The target, a nucleotidyltransferase domain-containing protein from Actinomycetota: MSAPPTPAEVVARRLTERAQLLEEAKAFALGLDPGLEVRWVCVFGSVARGDFNAYSDIDVLVVAEGFPQRYQDRLEALGWPTPGRVEPVAWTSMEYRSRLQRQDAIALEALESGVCLVGEPPAGAS

The starting binder, an antibody Fv: VH: QVQLQQSGPELVRPGVSVKISCKGSGYTFTDYWMHWVKQSHAESLEWIGVISPKKGITNYNQKFKDKATMTVDISSSTAYLELARLTSEDSAIYYCAREDDEPMAFDYWGQGTLVTVSS VL: DIVMTQTPKFLLVSAGDKVTITCKASQSDIKYLTWYQQKPGQSPKLLIYYISNRYAGVPDRFTGSGYGTDFTFTISTVQAEDLAVYFCQQSNVTSRTFGGGTKVEIK

Co-folded model of the target and the binder:
């Protein structure tokens, strides 16, 4: 029977698992249609914080100018249903700024502790 | 007005397949995702999957991936759920439900289709 | 999948009582939480979406609240017509999941 993992071995495994999830999110971000005019792609949620489990999705905020008006059409433009564990949130820059101004939890978390994959957060409130 | 009209009850023997229809009317069929939900008893709702009518793309609950097949016929504004190799555990009421972009919830449901699998 | 644990399973109440139903999610950051009502012999009906917003035509005695993993549905003054099974549902991820349901009976 193998010995249980040491605390150091548990930490190393967790870091490897997180890196693999972030790599999956990066592949998703790099595969996005250039016509979407993507400004920022950011991992948030449990993967960004490191408190994910075996069943957690990879929450990814995508801020882009070329999204259609209907939210479901945006998700389809992002390749929904997305492969693997990526679960995107699709906002325009204006929507991101409006939500940040209203202290939306996703907007705040993405800005303050998100893992940036592409681009940067849109400038300015209002 | 929005209506989802499902096909009638099915009484079938174990091992066969059944195909349930859900016709949408009163709205633009391709603008809304269609979901399927199984109700085994009054206090049990299980999500089967979702289909985008515009693209025909599906996502299934892993539990149903080898049991259920969802398709659409855009020309008739009809969604289909096919259930394969039925057993008594597949006896349930099956609902189609439309998901609205806002509120991101199932705003209209079909009346349900009872499937009874008996030997 | 996100597991939704709904309690209680059953309530027997009198008309005019306050009904409180809870759902607990197995993951935090739930933003899209919905409540449905299913009267006997009927399809589910949408009552509350996005945690606390009442759907059109839903009486104001029905309310929802919560954040994170803990969500509450309340009927402030229950009426006989509110006899139903109530379900929570999360739409945070593609794989939708429902709570186990709460049967409300009026004595």
């Amino acid at each position: 029977m193998s010995a249980p993992p040491t605390p150091a071995e548990v930490v190393a495994r967790r870091l490897t698992e997180r890196a693999q999830l972030l790599e999956e999110a990066k592949a998703f971000a790099l595969g996005l249609d250039p016509g979407l005019e993507v400004r920022w792609v950011c991992v948030f949620g449990s993967v960004a914080r490191g408190d994910f489990n075996a069943y957690s999705d990879i929450d990814v905020l995508v801020v882009a100018e070329g999204f259609p008006q209907r939210y479901q059409d945006r998700l389809e433009a992002l390749g929904w249903p997305t492969p693997g564990r990526v679960e995107p949130v699709a906002w325009t820059s204006m929507e991101y700024r409006s939500r940040l101004q209203r202290q939306d939890a996703i907007a705040l978390e993405a800005l303050e502790s998100g893992v940036c994959l592409v681009g940067e957060p849109p400038a300015g409130a209002s | 007005q929005v209506q989802l009209q499902q096909s009638g009850p099915e009484l079938v023997r174990p091992g066969v397949s059944v195909k349930i229809s859900c016709k949408g009317s009163g709205y633009t069929f391709t603008d809304y995702w269609m979901h399927w939900v199984k109700q085994s008893h009054a206090e049990s709702l299980e999500w089967i999957g979702v289909i985008s009518p515009k693209k025909g793309i599906t996502n299934y609950n892993q539990k149903f991936k080898d049991k259920a097949t969802m398709t659409v016929d855009i020309s008739s504004s009809t969604a289909y759920l096919e259930l394969a190799r039925l057993t008594s555990e597949d006896s349930a009421i099956y609902y189609c439900a439309r998901e609205d972009d806002e509120p991101m919830a199932f705003d209209y449901w079909g009346q349900g289709t009872l499937v009874t699998v008996s030997s | 999948d996100i597991v939704m644990t709904q309690t209680p399973k059953f309530l027997l109440v009198s008309a005019g009582d306050k009904v409180t139903i809870t759902c607990k999610a197995s993951q935090s950051d739930i933003k899209y939480l919905t409540w449905y009502q299913q009267k006997p012999g009927q399809s589910p009906k949408l009552l509350i979406y996005y945690i606390s917003n009442r759907y059109a035509g839903v009486p104001d005695r029905f309310t929802g609240s919560g954040y994170g993993t803990d969500f509450t549905f309340t009927i402030s003054t229950v009426q006989a017509e509110d006899l139903a099974v109530y379900f929570c549902q999360q739409s945070n991820v593609t794989s939708r999941t429902f709570g186990g349901g709460t049967k409300v009976e009026i004595k």

The site mixes aromatic and aliphatic residues (F44, Y71, W80, I106) with basic ones (R49, R70) and acidic ones (E76, E87, D104, E109). Target residues have no prefix, while binder residues carry H: for the heavy chain or L: for the light chain and are numbered sequentially along each. Every structure and every effect on binding described here is computed, not measured. Each trial edits the incumbent, the best design so far, and is judged against it.

What does H:D31→N, in CDR-H1, do to the starting design?

Prediction: Expected affinity is essentially unchanged, and the edit is set aside. The asparagine rests against R70 and hydrogen-bonds to it through its own backbone. The starting design cannot be placed reliably on the target, so there are no earlier contacts to compare.

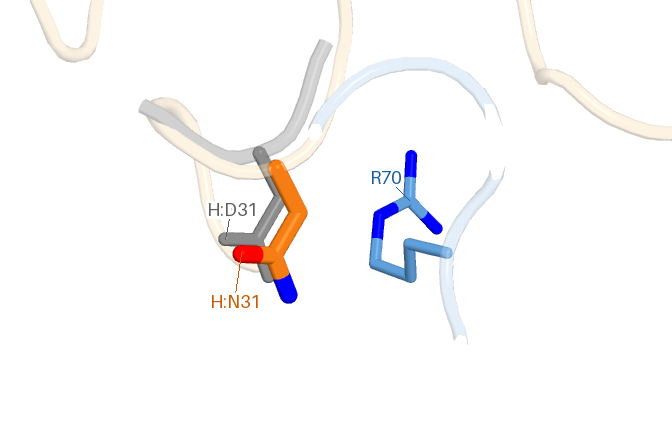
H:D31→N beside R70, with the old side chain in gray, the new one in orange and the target in blue. Here and below, any dashes link polar atoms that lie close in one sampled model; only those that persist from model to model count as bonds in the text.

How does H:W33→Y + H:S52→Y fare?

Prediction: The pair comes out behind, and the starting design stays. One edit shrinks an aromatic ring in CDR-H1, while the other puts a bulky ring in place of a small CDR-H2 side chain. The binding geometry is uncertain both before and after, so contacts cannot explain the loss.

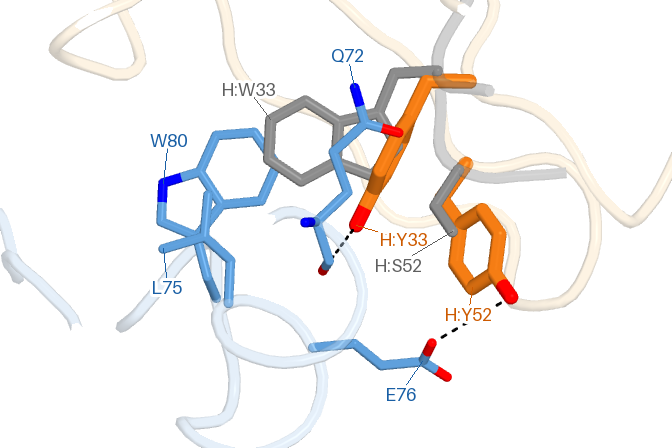
H:W33→Y + H:S52→Y, with target residues Q72, L75, E76 and W80.

What about H:W33→L + H:D101→F?

Prediction: These edits are expected to reduce affinity and are dropped. CDR-H1 loses its indole ring, and CDR-H3 trades a negative charge for a hydrophobic ring. Again the binder has no dependable placement, and neither edit can be blamed separately.

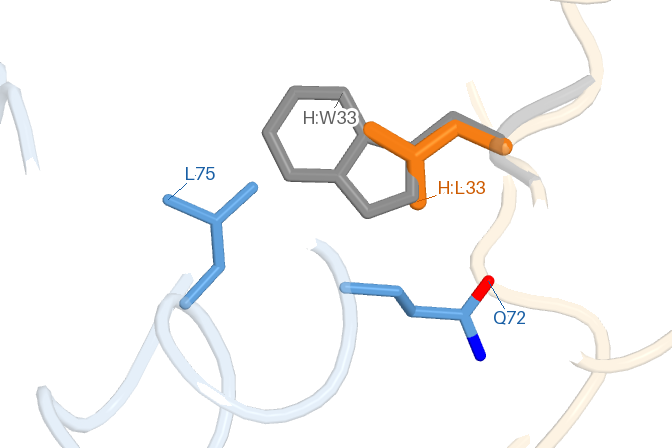
H:W33→L near Q72 and L75, with the old binder laid onto the new pose.

What follows from H:I57→L + L:K31→Y?

Prediction: This design comes out far ahead and becomes the incumbent. It also settles into a well-defined position on the target. In CDR-H2, H:L57 lies against E76 and W80. In CDR-L1, L:Y31 meets F44 and I106 and hydrogen-bonds to E109. Tyrosine plausibly suits that spot because it offers a ring to the hydrophobic pair and a hydroxyl to the acid, though the gain belongs to both edits together.

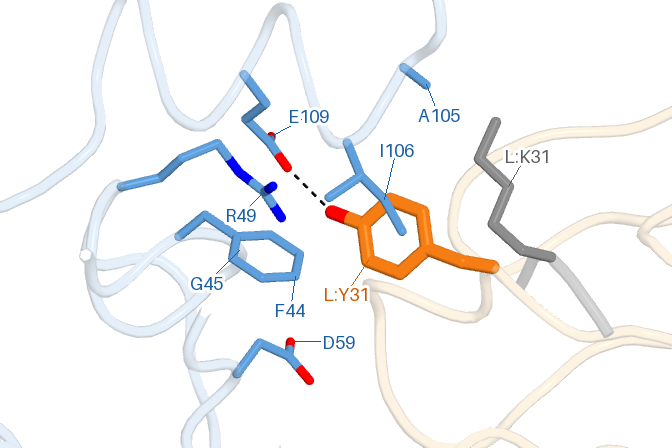
L:K31→Y among target residues including F44, I106 and E109.

How does L:Y50→L, in CDR-L2, compare with the incumbent?

Prediction: It falls behind, so the tyrosine stays. L:Y50 hydrogen-bonds to D104, whereas leucine makes no lasting contact with the target. The likely cost is the loss of a side chain long and polar enough to engage that carboxylate.

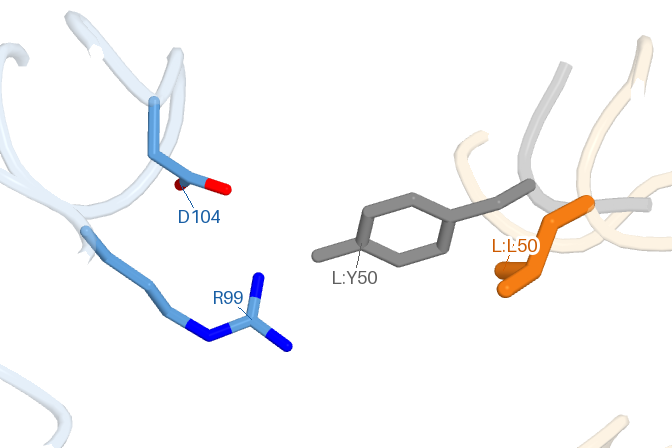
L:Y50→L, shown with R99 and D104 of the target.

What is the effect of H:D101→Y in CDR-H3?

Prediction: The edit is expected to reduce affinity and is not kept. The aspartate forms a salt bridge with R70, hydrogen-bonds to the backbone of Y71, and sits against Y71 and Q72. Tyrosine retains only the packing with Y71. Nearby, the backbone hydrogen bonds from H:D31 to R70 and from H:W33 to Q72 disappear. H:D31 picks up a salt bridge with R70, but this apparently cannot make up for removing the CDR-H3 acid.

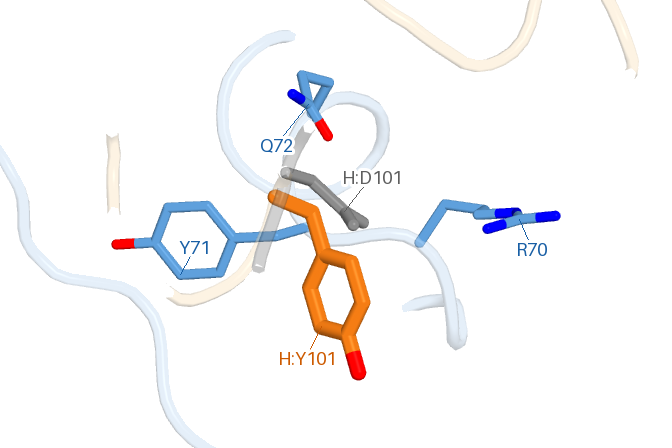
H:D101→Y next to target residues R70, Y71 and Q72.

And H:M104→R, further along the same loop?

Prediction: Arginine is expected to enhance affinity and is carried forward. Methionine leaned on Y71, while arginine instead hydrogen-bonds to the backbone of P88. Elsewhere, L:Y50 gains packing against D104 and I106, and H:N59 loses its contact with P81. A long hydrogen-bond donor able to reach a backbone carbonyl may account for the benefit, perhaps helped by the closer light-chain fit.

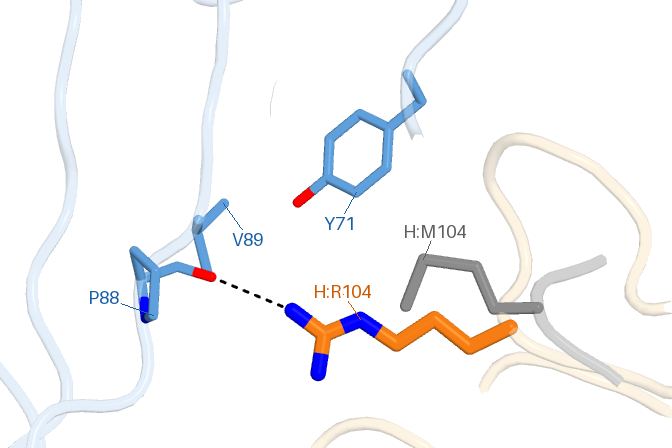
H:M104→R, with target residues Y71, P88 and V89.

What happens when H:D101→E lengthens the acidic side chain?

Prediction: The two designs finish about level, and the incumbent keeps its aspartate. Glutamate preserves the salt bridge and packing with R70, but gives up the packing with Y71 and the hydrogen bonds to the Y71 and Q72 backbone. H:D31 adds its own salt bridge to R70. Set beside the tyrosine result, this suggests that negative charge matters more here than exact fit.

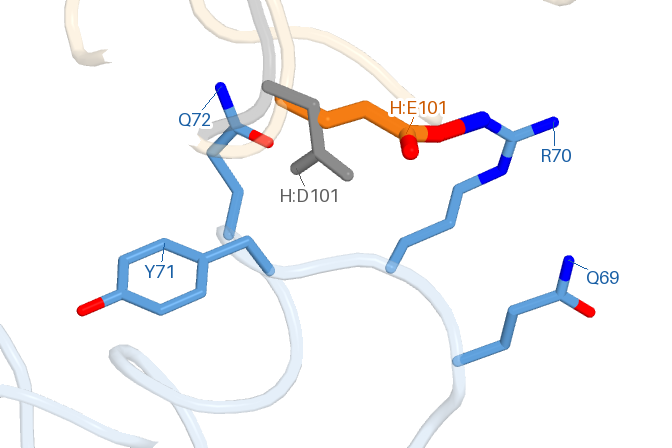
H:D101→E alongside the target stretch from Q69 to Q72.

Where does H:S52→T + L:D29→G leave the design?

Prediction: It comes out behind, and both edits are discarded. In CDR-H2, threonine touches E76 and W80 but lacks the serine's hydrogen bond to E76. In CDR-L1, the aspartate had nestled against G45 and S46, hydrogen-bonded to the side chain and backbone of S46, and formed a salt bridge with R49. Glycine holds none of these contacts. Removing the charge should ease repulsion from D51, D59 and E109, but the losses at one or both positions seem to outweigh that relief.

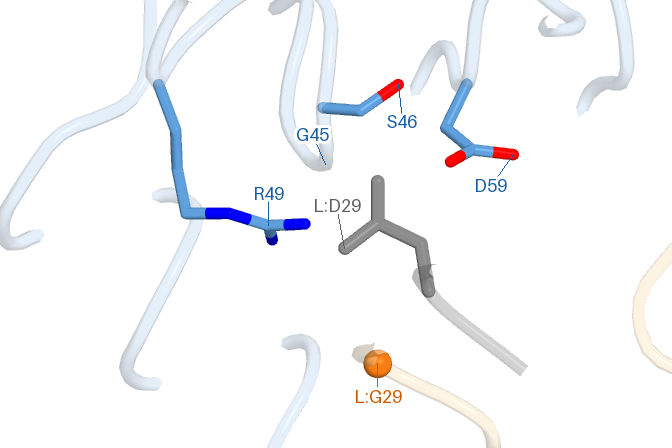
L:D29→G, with target residues G45, S46, R49 and D59.

What does a hydrophobic side chain do in H:D31→V?

Prediction: Reduced affinity is expected, so the aspartate remains. Valine lies against R70, but the backbone hydrogen bond to that residue is gone, as is the contact between L:Y50 and I106. The branched, nonpolar side chain may hold the loop less favorably for that bond.

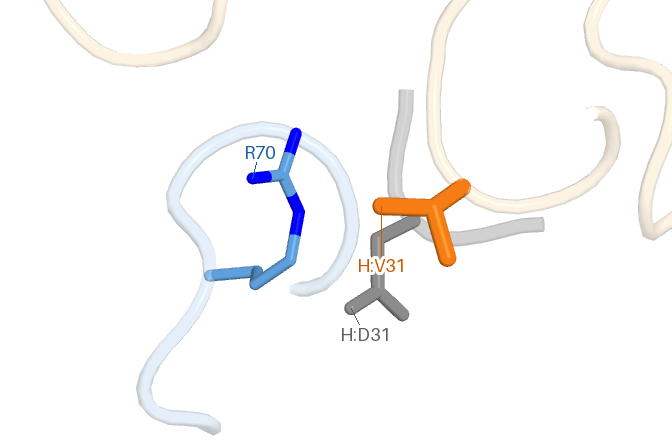
H:D31→V beside the target's R70.

How does valine do in CDR-H3, as H:D101→V?

Prediction: This edit also trails the incumbent and is dropped. Valine contacts Y71 and Q72 without the aspartate's hydrogen bonds to their backbone or its salt bridge to R70. H:Y32 loses touch with R70 as well, while H:K55 gains a contact with E76. As with tyrosine, packing seems a poor substitute for an acid facing R70.

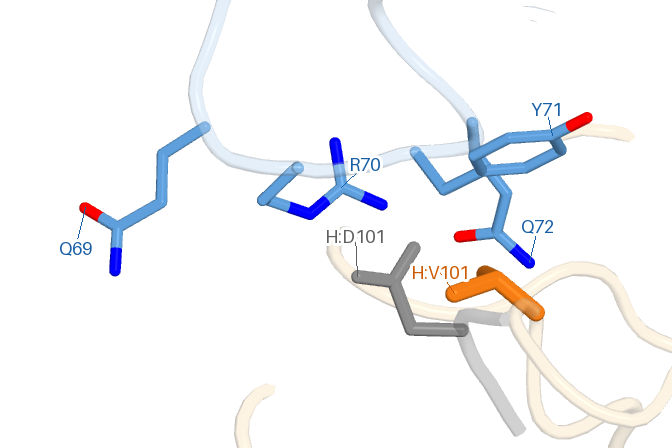
H:D101→V, with target residues Q69, R70, Y71 and Q72.

What comes of L:V93→S in CDR-L3?

Prediction: The edit is expected to enhance affinity greatly, and it joins the incumbent. Both valine and serine rest against E87, so the local contact does not explain the gain. The differences appear in CDR-L1: the backbone of L:S26 hydrogen-bonds to N53, L:Q27 meets S56, and L:S28 hydrogen-bonds to R49, which loses its salt bridge with L:D29. A smaller, polar residue may let the neighboring loop settle better against the target.

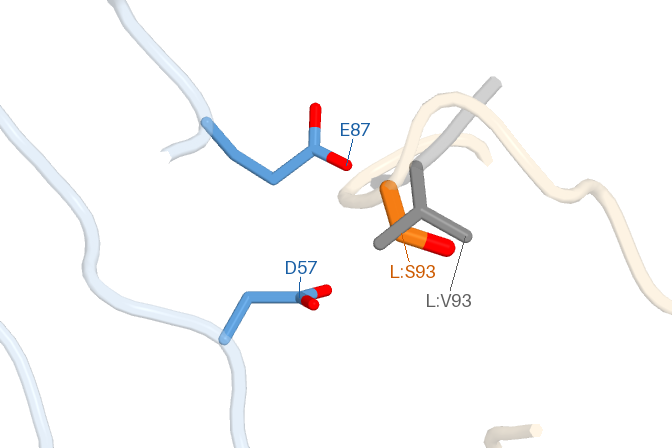
L:V93→S, shown with D57 and E87 of the target.

What is the outcome of H:P103→G + L:Q27→V?

Prediction: The pair comes out ahead, and both edits are kept. Neither proline nor glycine at H:103 makes a persistent target contact, though glycine should give CDR-H3 more freedom. At L:27, the glutamine's contact with S56 gives way to valine against Y55, a reasonable match of a nonpolar side chain to an aromatic ring. H:S52 also gains contact with W80. The trial does not separate the contributions of the two edits.

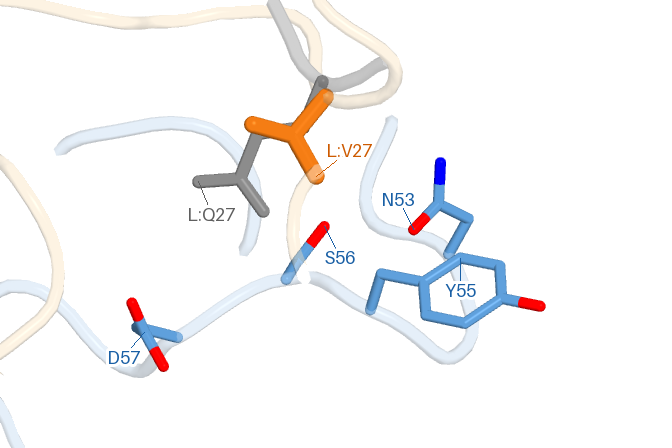
L:Q27→V near target residues N53, Y55, S56 and D57.

How does H:D31→N behave in the present incumbent?

Prediction: Once more it makes no appreciable difference, and the aspartate is retained. Asparagine keeps the backbone hydrogen bond and the packing with R70, losing only the salt bridge that H:D31 now makes. Charge therefore looks dispensable here. Given the valine result, the backbone bond may be what counts.

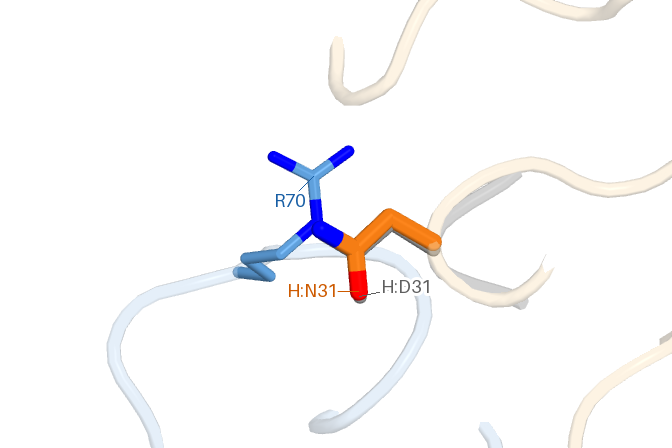
H:D31→N, drawn with the target's R70.

What does H:V50→Y + L:T94→N bring?

Prediction: Together they are expected to reduce affinity, and neither is adopted. In CDR-H2, valine sits against W80, whereas tyrosine only grazes W80 and P81. In CDR-L3, asparagine keeps the W80 contact and the backbone hydrogen bond to E87 and adds contact with P81, but loses the threonine's side-chain bond to E87. H:S52 and H:L57 both part from W80. Disturbed packing around that tryptophan, the missing hydrogen bond, or both could be responsible.

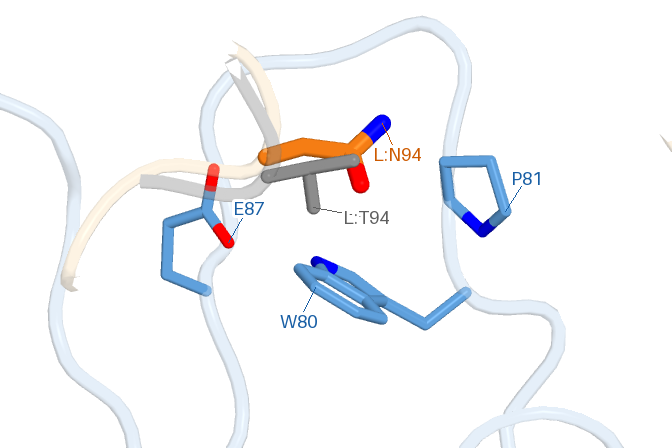
L:T94→N, with target residues W80, P81 and E87.

The best design overall carries H:I57→L + H:P103→G + H:M104→R + L:Q27→V + L:K31→Y + L:V93→S. It comes out far ahead of the start in the prediction, with a confidently modelled interface.

Its sequence: VH: QVQLQQSGPELVRPGVSVKISCKGSGYTFTDYWMHWVKQSHAESLEWIGVISPKKGLTNYNQKFKDKATMTVDISSSTAYLELARLTSEDSAIYYCAREDDEGRAFDYWGQGTLVTVSS VL: DIVMTQTPKFLLVSAGDKVTITCKASVSDIYYLTWYQQKPGQSPKLLIYYISNRYAGVPDRFTGSGYGTDFTFTISTVQAEDLAVYFCQQSNSTSRTFGGGTKVEIK

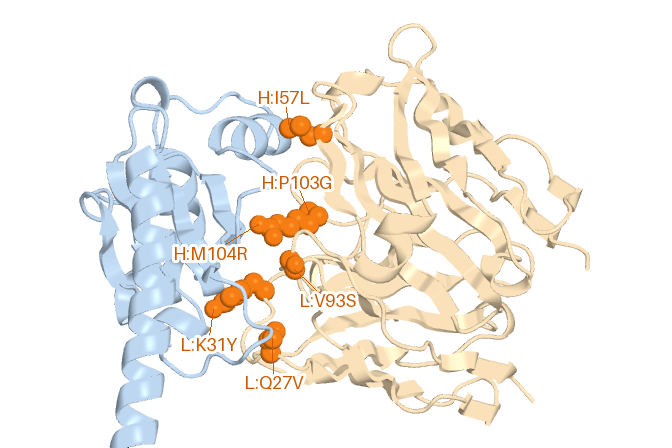
The whole final complex, with the target in pale blue, the binder in pale orange and the side chains that differ from the start as orange spheres.

What, then, does this target want from a binder?

Around R70, Y71 and Q72, the predictions favor an acid at H:101, either aspartate or glutamate, and a polar residue, aspartate or asparagine, at H:31. Around E76 and W80, they favor the close fit of H:W33, H:V50, H:S52 and H:L57, with L:T94 also bonding to E87, although these positions were edited only in pairs. At H:104, arginine reaching the P88 backbone is preferred to methionine.

On the light chain, the favored design presents tyrosines to the target's acids: L:Y50 to D104, and L:Y31 to E109 beside F44 and I106. It has a small, polar serine at L:93 and keeps L:D29 against S46. L:V27 and H:G103 are supported only jointly, as are L:Y31 and H:L57.

The predictions argue against tyrosine or valine at H:101, valine at H:31 and leucine at L:50, each of which sacrifices a hydrogen bond or salt bridge. Less certainly, because the evidence comes from paired edits, they also discourage replacing H:W33 or L:T94, stripping the side chain from L:D29, and adding bulk at H:50 or H:52 beside W80.